# A helical minibinder against a DUF4704 domain-containing protein

An arginine stood at the rim of the site on the target, a DUF4704 domain-containing protein, its long, charged side chain bordering a helical surface rich in leucine, valine and methionine. A 64-residue minibinder was edited against this surface, and each mutant was compared with its parent, the best design up to that point. All structures and binding outcomes were computed, and none was supported by experiment.

Target sequence: MILTMQDENIHDVLQLLVALMSEHPASMIPAFDQRNGIRVIYKLLASKSESIWVQALKVLGYFLKHLGHKRKVEIMHTHSLFTLLGERLMLHTNTVTVTTYNTLYEILTEQVCTQVVHKPHPEPDSTVKIQNPMILKVVATLLKNSTPSAELMEVRRLFLSDMIKLFSNSRENRR

Starting binder: MKISKEVKKFIKRIRKLFKKGKNRKELVRELKRLYYKLKKSGENQNEELRELIELFLAILESFE

Here is the predicted structure of the unmutated complex.
Amino acid sequence: MILTMQDENIHDVLQLLVALMSEHPASMIPAFDQRNGIRVIYKLLASKSESIWVQALKVLGYFLKHLGHKRKVEIMHTHSLFTLLGERLMLHTNTVTVTTYNTLYEILTEQVCTQVVHKPHPEPDSTVKIQNPMILKVVATLLKNSTPSAELMEVRRLFLSDMIKLFSNSRENRR
Amino acid sequence: MKISKEVKKFIKRIRKLFKKGKNRKELVRELKRLYYKLKKSGENQNEELRELIELFLAILESFE
Repeated sequence: MILTMQDENIHDVLQLLVALMSEHPASMIPAFDQRNGIRVIYKLLASKSESIWVQALKVLGYFLKHLGHKRKVEIMHTHSLFTLLGERLMLHTNTVTVTTYNTLYEILTEQVCTQVVHKPHPEPDSTVKIQNPMILKVVATLLKNSTPSAELMEVRRLFLSDMIKLFSNSRENRR
Repeated sequence: MKISKEVKKFIKRIRKLFKKGKNRKELVRELKRLYYKLKKSGENQNEELRELIELFLAILESFE
């Protein structure tokens, strides 16, 4: 029970961080990057609590959405961001949920929100684009190595449906 | 549980101050109070929570 109480505190502080990054990205994102906040978030992705790793993923989503293009390219080359993300998520292959997938989808499309969504997300409309394509490999690897379950089958179905729609959007919107 | 309620109170106060965009020195002071209270609360303090609070403090201090 003590671990549960500390998990609630971690969740609440993470939720505050997500809210501040959403409300004040111009100040928060550069400072978070400058203070190596990614490393702290990577440690939290190893949490046994889904509520914590989901909030950690939301921090990454807001970070990537508001990060400058040049800095984003640098991070892809120097921090191996998505490789490390994939390695951390492999700790959770026996508990993959629609909630976790929804949060990875938010990162993929930069359709970030502060609310945790536990039901399948709405089908992407024609304006939704792939913004962080390296997430595709992370999701595919996670789903390939996850313990079979009814919920995993739902996540796989959602992923396939999303890929079909998002790739169609990309071809149609190239003009 | 008692510490959890105090953390929630500090989080609400910090969010209100940050949203107004004023009293950043007050935000740093309140977060330092939370940090020291959590550090002094005992040997069972979760290291992940401590590191997260330290990150928050470093971010807020960088605004100066």

The binder initially met the target through its first and third helices. The first lay along the target from Asn9 to His24, while the third covered the hydrophobic surface and reached target Arg35 and Lys43.

## The central leucine and the first helix

The first mutant combined R15L and L52R. Binder Arg15 had only grazed target Leu16, whereas Leu52, in the third helix, sat against target Val13, Leu14 and Leu44. Relative to the parent, the pair was predicted to be highly detrimental to binding. No reliable complex emerged. Burying a charge among hydrocarbon side chains was a plausible cause, although the two edits were not separated.

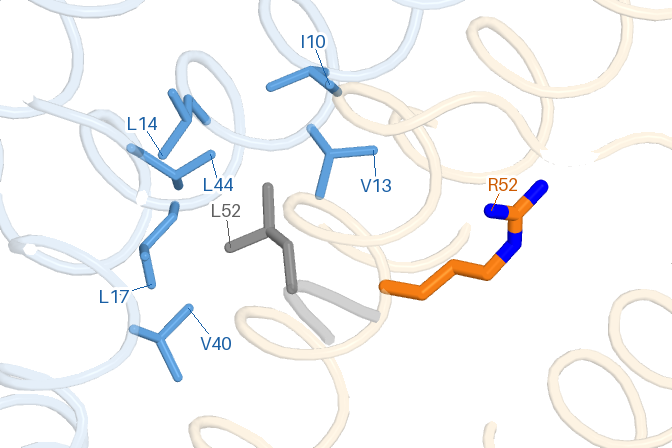
L52R laid onto the parent's pose beside target Val13, Leu14 and Leu44, with the old side chain gray, the new one orange and target residues blue. In every panel, a dashed line is a polar contact in that particular model; the text counts only contacts that most of the models share.

R15S changed only the first-helix arginine that brushed target Leu16. According to the prediction, this mutant bound worse than the parent. Serine made no lasting contact, and binder Ser4 lost its hydrogen bond to target Asn9, suggesting that the arginine helped to seat the helix despite its light touch.

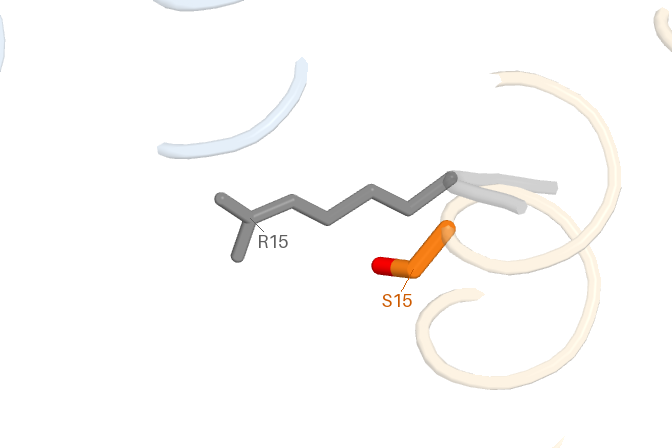
R15S, with the parent laid onto the new pose and no target residue near enough to draw.

S4Y replaced the serine near the start of the first helix that hydrogen-bonded to target Asn9. Modelled engagement of the target was comparable to the parent's. The tyrosine rested on target Met5 and bonded to Asn9 through the backbone, apparently an even exchange. The starting design remained the parent.

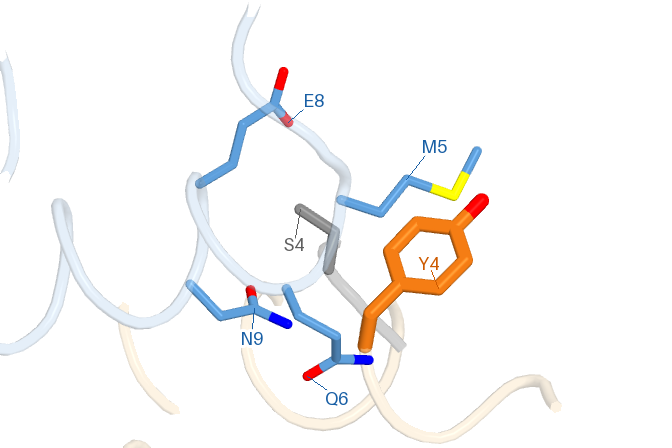
S4Y beside target Met5, Gln6, Glu8 and Asn9.

## Along the third helix

Q45N and A58G shortened two third-helix residues: Gln45, which had no stable target contact, and Ala58, which lay against target Arg35. The prediction was a probable improvement in binding, and both edits were carried forward. Asn45 stayed clear of the target, while Gly58 formed a backbone hydrogen bond to Arg35. Elsewhere, binder Lys8 gained a salt bridge to target Asp12, and Ser4 lost its bond to target Asn9. Removing a methyl group may have let the arginine approach the backbone, but neither edit could be credited alone.

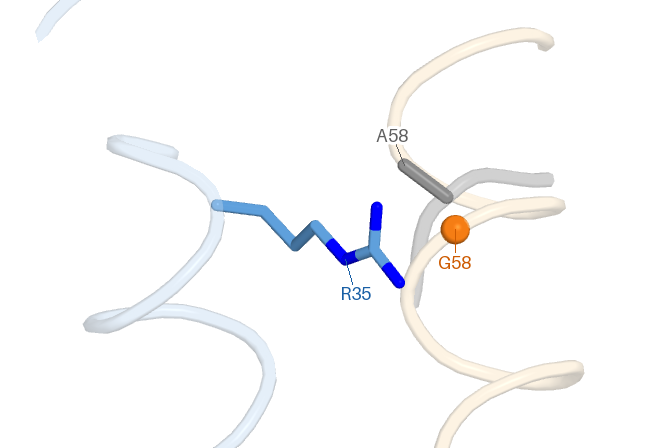
A58G beside target Arg35.

E48Q removed the charge from a third-helix glutamate resting on target Leu44. The edit left the predicted interaction essentially unchanged and was not kept. Glutamine made the same contact, which probably depended on the hydrocarbon stem common to both residues.

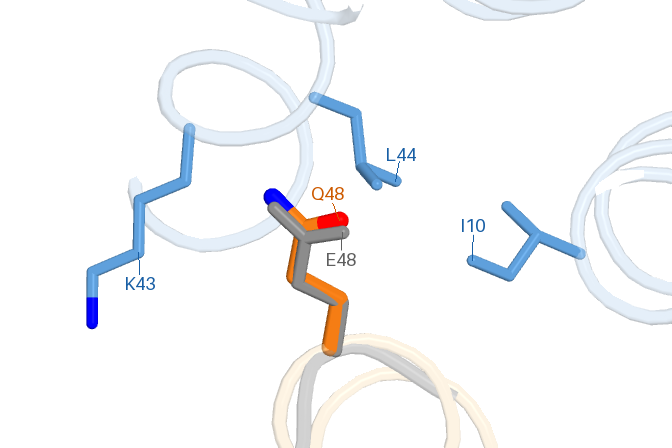
E48Q beside target Ile10, Lys43 and Leu44.

L55I and F56Q altered the middle of the third helix. Leu55 had touched target Phe32, Arg35, Gly37 and Val40, and Phe56 had covered target Val13, Leu16 and Leu20. This form was expected to grip the target less tightly. Ile55 retained only Phe32 and Val40, and Gln56 met target Leu17 in place of the ring's partners. Either the earlier branching of isoleucine or a polar amide on a nonpolar surface could have loosened the fit.

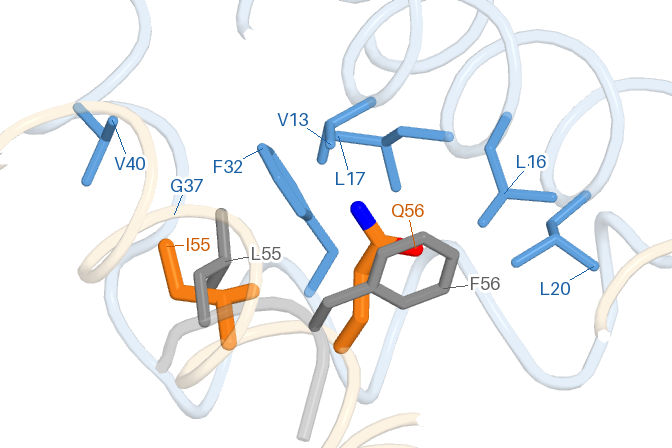
L55I and F56Q among target Val13, Leu16, Leu17, Leu20, Phe32, Gly37 and Val40.

I59V trimmed the isoleucine seated against target Met28, Ala31 and Phe32. It was predicted to be neutral for binding and was not retained. Valine reached the same residues, so the missing carbon seemed dispensable. In the first helix, binder Arg15 took over from Lys8 in pairing with target Asp12.

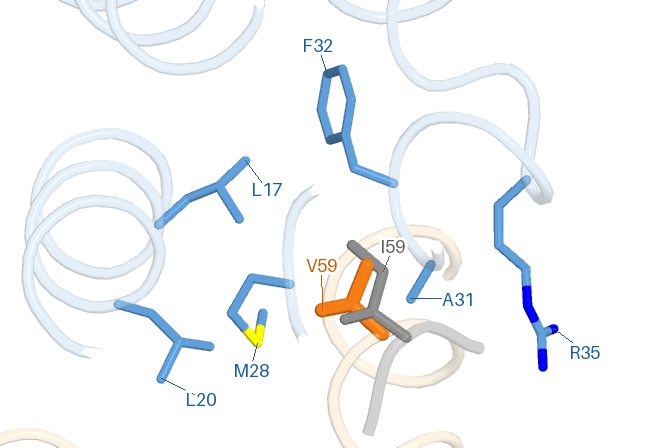
I59V beside target Met28, Ala31 and Phe32.

The next mutant paired K8A with L52K. Lys8, in the first helix, had touched target Met5 and formed salt bridges with target Glu8 and Asp12; Leu52 still lay on target Val13, Leu14 and Leu44. By the prediction, the mutant bound far worse than the parent. It could not be placed on the target with confidence. The resemblance to the L52R mutant suggested that this patch rejected positive charge, although each had carried a second edit.

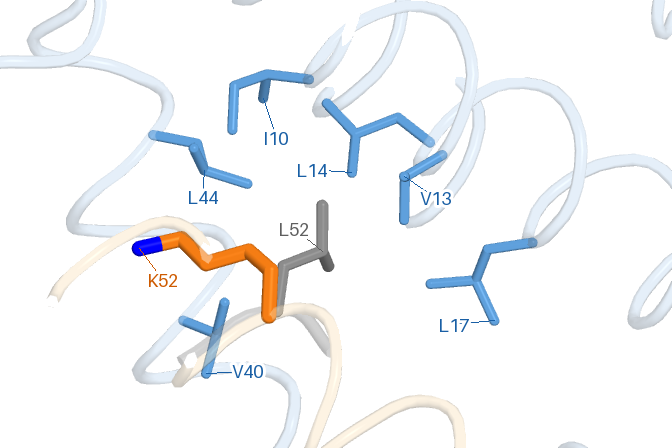
L52K among target Ile10, Val13, Leu14, Leu17, Val40 and Leu44.

R15M and I59F were made together, at the arginine lying on target Leu16 and the isoleucine against target Met28, Ala31 and Phe32. Their computed effect was a large reduction in target engagement. Met15 touched target Asp12 and Leu16, Phe59 added target Leu17 to the existing contacts, and binder Lys8 lost its bridge to Asp12. These changes neither explained so large a loss nor showed which edit caused it.

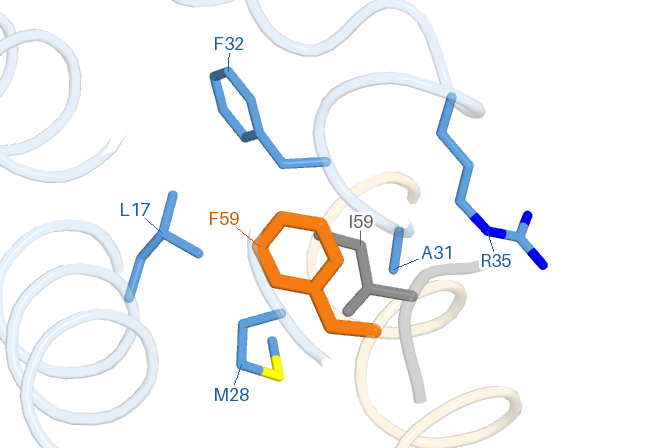
I59F, made alongside R15M, beside target Leu17, Met28, Ala31 and Phe32.

L49W enlarged a third-helix leucine that lay on target Asn9 and Ile10. For predicted binding it was probably a wash, and the parent was kept. Tryptophan spread onto target Gln6 and Val13 as well, while binder Ser4 bonded to Asn9 and binder Glu47 paired with target Lys43. The position seemed to have room for bulk without rewarding it.

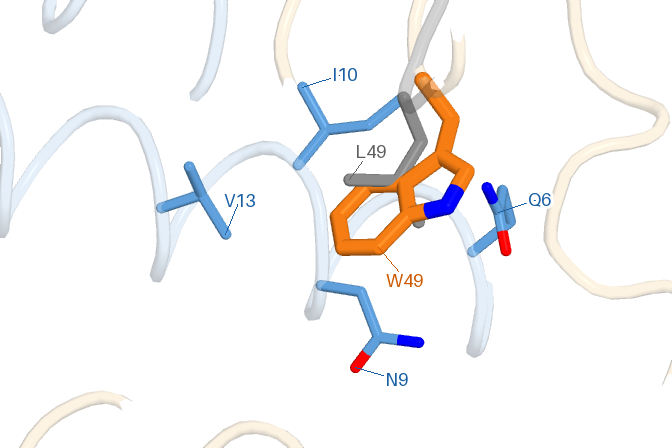
L49W beside target Gln6, Asn9, Ile10 and Val13.

## The polar flanks and the Phe32 patch

K8N replaced the lysine that reached target Met5, Glu8 and Asp12. The main finding was that the modelled interaction stayed about as strong as before, and the edit was not adopted. Asparagine only skimmed Asp12, implying that the lysine's salt bridges had added little, as is common for charges exposed to water.

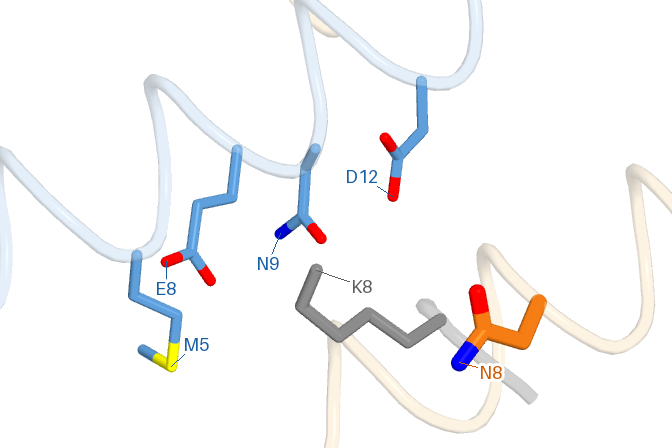
K8N beside target Met5, Glu8, Asn9 and Asp12.

V7H put a polar ring in place of the first-helix valine resting on target Asn9. This form of the binder was predicted to hold the target less tightly. Histidine kept the contact and added a hydrogen bond to Asn9, while binder Lys8 lost its bridge to target Asp12. The larger side chain may have disturbed the seating of the helix more than the new bond could repay.

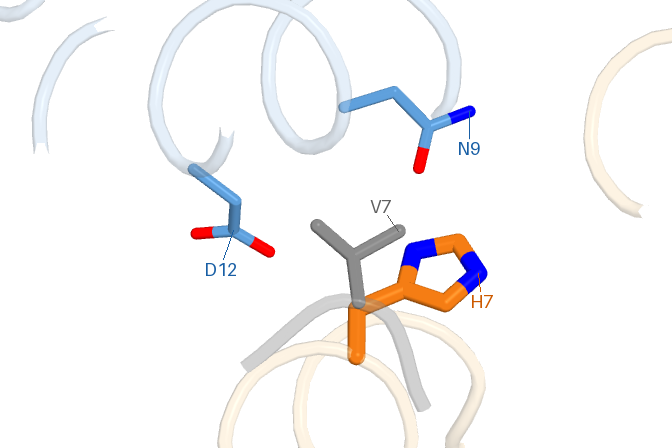
V7H beside target Asn9 and Asp12, with the parent laid onto the new pose.

K8Y and E51L removed two charges: the lysine paired with target Glu8 and Asp12, and the third-helix glutamate paired with target Lys43. Together they were expected to be detrimental to binding. Tyr8 found no steady partner, Leu51 lay against target Val40 and Lys43 without a salt bridge, and binder Ile11 and Ile53 left target Val13. Since K8N had been tolerated, the lost pairing with Lys43 was a reasonable suspect, though the bulk of tyrosine could also have contributed.

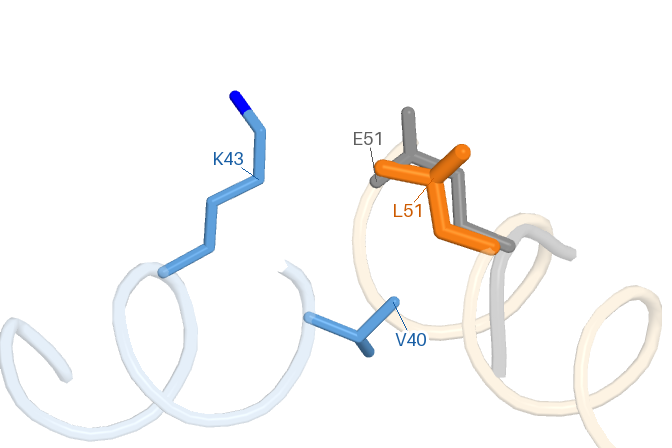
E51L beside target Val40 and Lys43.

I59F was then made alone, at the isoleucine facing target Met28, Ala31 and Phe32. According to the prediction, it bound better, and it became the parent. The ring kept those contacts and extended to target Leu17 and Arg35, probably filling space that isoleucine and valine left open. Binder Glu47 also paired with target Lys43, while Lys8 released target Asp12. By comparison, the loss in the earlier double mutant pointed to R15M, at least in the presence of Phe59.

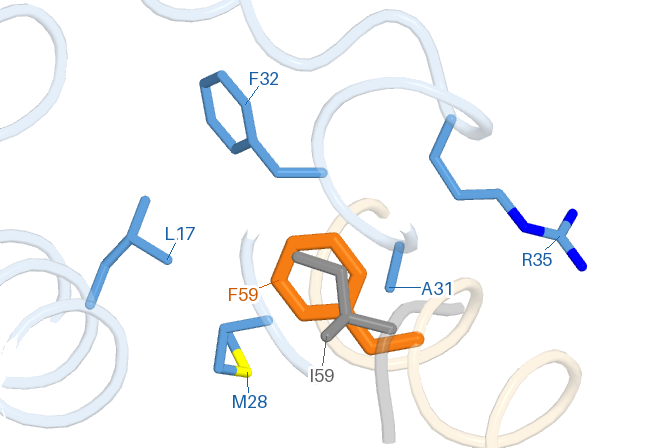
I59F among target Leu17, Met28, Ala31, Phe32 and Arg35.

K8R preserved the charge of a lysine that, in the new parent, had no persistent target contact. Computed engagement was sharply reduced. Yet the arginine touched target Met5 and Glu8, hydrogen-bonded to target Asn9 and paired with target Asp12. Meanwhile binder Ile3 lost its contacts with Asn9 and Asp12, and Ser4 lost a backbone bond to Asn9. The arginine may have displaced its neighbours, although the contacts did not fully explain the size of the loss.

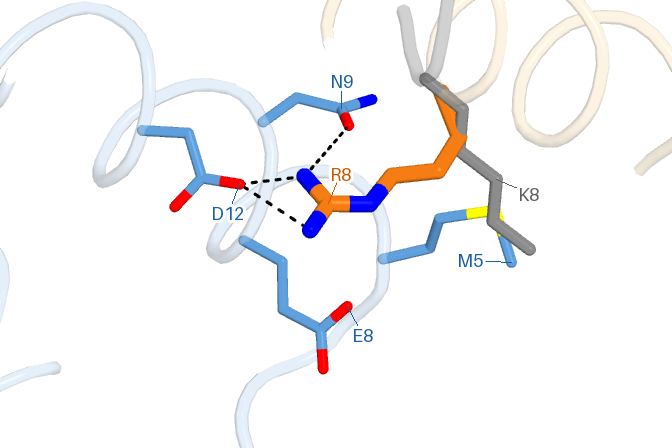
K8R beside target Met5, Glu8, Asn9 and Asp12, with the parent laid onto the new pose.

V7M and R15V both fell in the first helix. Val7 had rested on target Asn9, and Arg15 now lay along target Leu16 with a salt bridge to target Glu23. The prediction was a severe impairment of binding. No dependable bound arrangement was found. Crowding at position 7 and loss of the arginine's reach and charge both agreed with earlier mutants, but their shares could not be separated.

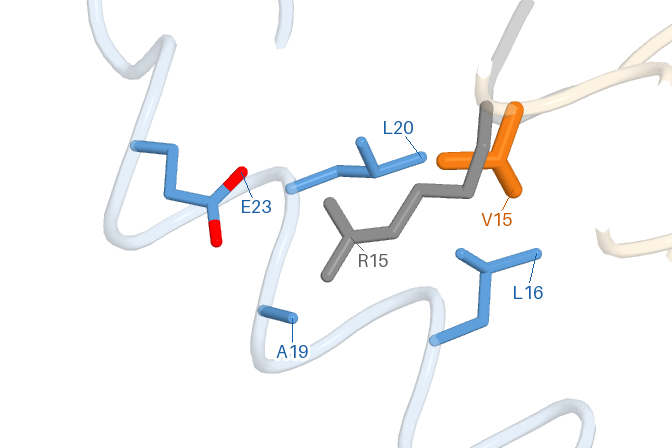
R15V laid onto the parent's pose beside target Leu16, Ala19, Leu20 and Glu23.

## The periphery

K20T, in the first helix, and R29K, in the second, changed residues without stable target contacts. The pair strengthened the predicted interaction, and both edits passed into the parent. Neither new residue engaged the target. Elsewhere, binder Phe10 met target Val13, Asn45 met target Gln6, Ser4 traded its backbone bond to target Asn9 for a side-chain one, and Ile3 withdrew from target Asn9 and Asp12. An indirect adjustment of the helices was possible, but no direct contact explained the gain.

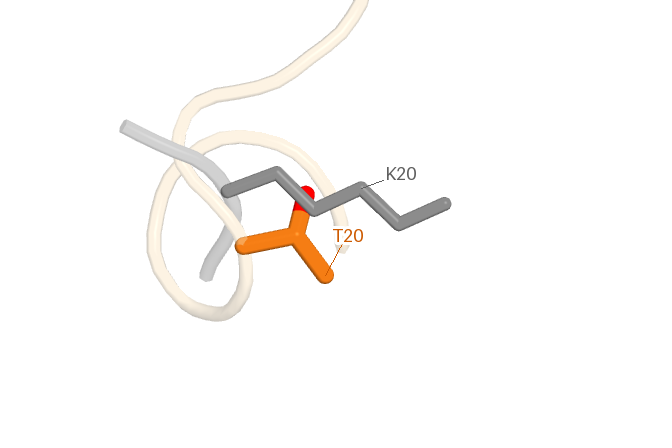
K20T, with no target residue near enough to draw.

E54H replaced a third-helix glutamate that had no steady partner on the target. This form was modelled as gripping the target far less tightly. Histidine only grazed target Arg35, and binder Asn45 lost target Gln6. A negative charge near the arginine may have been useful even without a salt bridge.

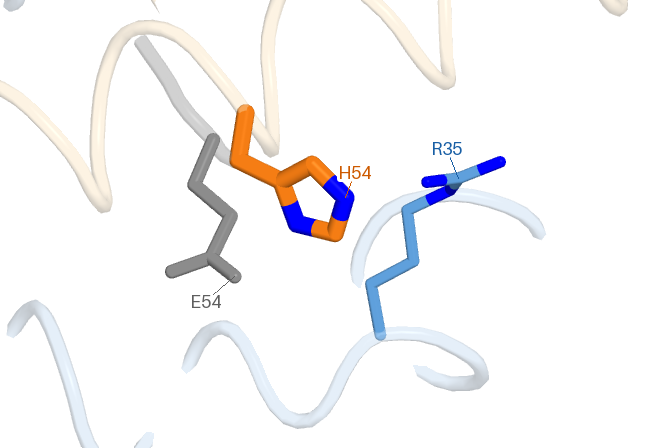
E54H beside target Arg35.

E64N neutralized the side chain of the binder's terminal glutamate, which lay in a loop without lasting target contact. It was predicted to be strongly detrimental to binding. Asparagine likewise found no partner, but binder Gly58 lost its backbone bond to target Arg35. Longer-range attraction might have mattered here too, though the contacts gave little account of so large an effect.

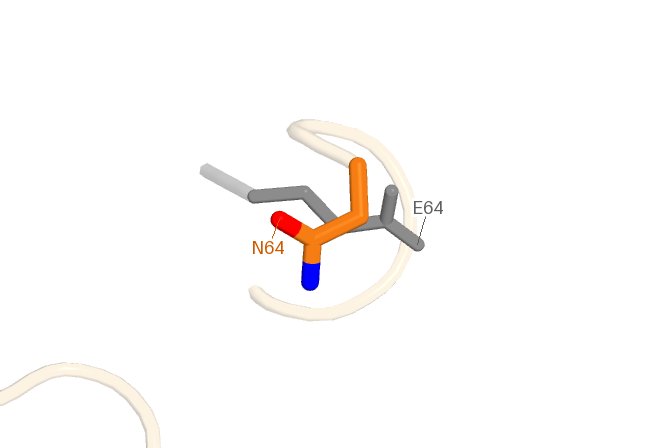
E64N, with the parent laid onto the new pose and no target residue near enough to draw.

## The interface as a whole

The best design carried K20T, R29K, Q45N, A58G and I59F. Its interface was modelled with confidence, and it was predicted to bind far better than the starting binder.

Final binder: MKISKEVKKFIKRIRKLFKTGKNRKELVKELKRLYYKLKKSGENNNEELRELIELFLGFLESFE

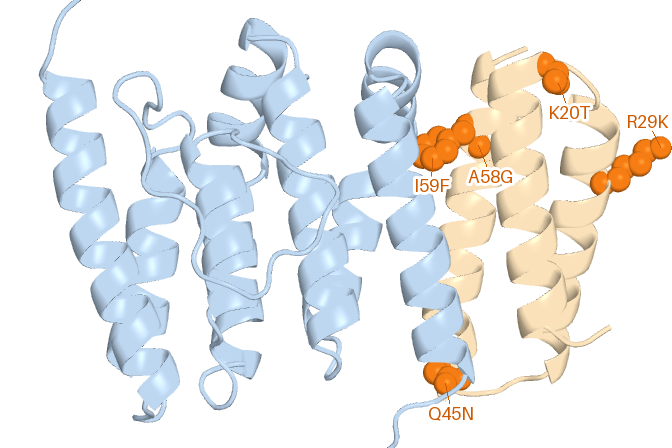
The final complex, with the target pale blue, the binder pale orange and the side chains that differ from the start as orange spheres.

The predictions favored a hydrophobic face on the binder's third helix: leucine at 52 against target Val13, Leu14 and Leu44, leucine at 55 against target Phe32, and phenylalanine at 56 over target Leu16 and Leu20. At 59 they preferred an aromatic ring reaching target Leu17, Met28, Ala31 and Phe32, the only gain traced to a single edit. Binder Phe10, Ile11, Ile14 and Phe18 continued the nonpolar surface along the first helix.

Around that core, they favored a compact valine at binder position 7, arginine at 15 beside target Leu16 and Glu23, and glutamate at 51 facing target Lys43. Target Arg35 was met by the backbone of binder Gly58 and by Glu61, and the glutamates at 54 and 64 were best retained despite having no steady contacts. Binder positions 4, 48 and 49 tolerated the substitutions tried. The predictions argued against replacing Arg15 or placing histidine at 7 or arginine at 8 and, on the evidence of paired edits only, against positive charge at 52 or a polar side chain at 56.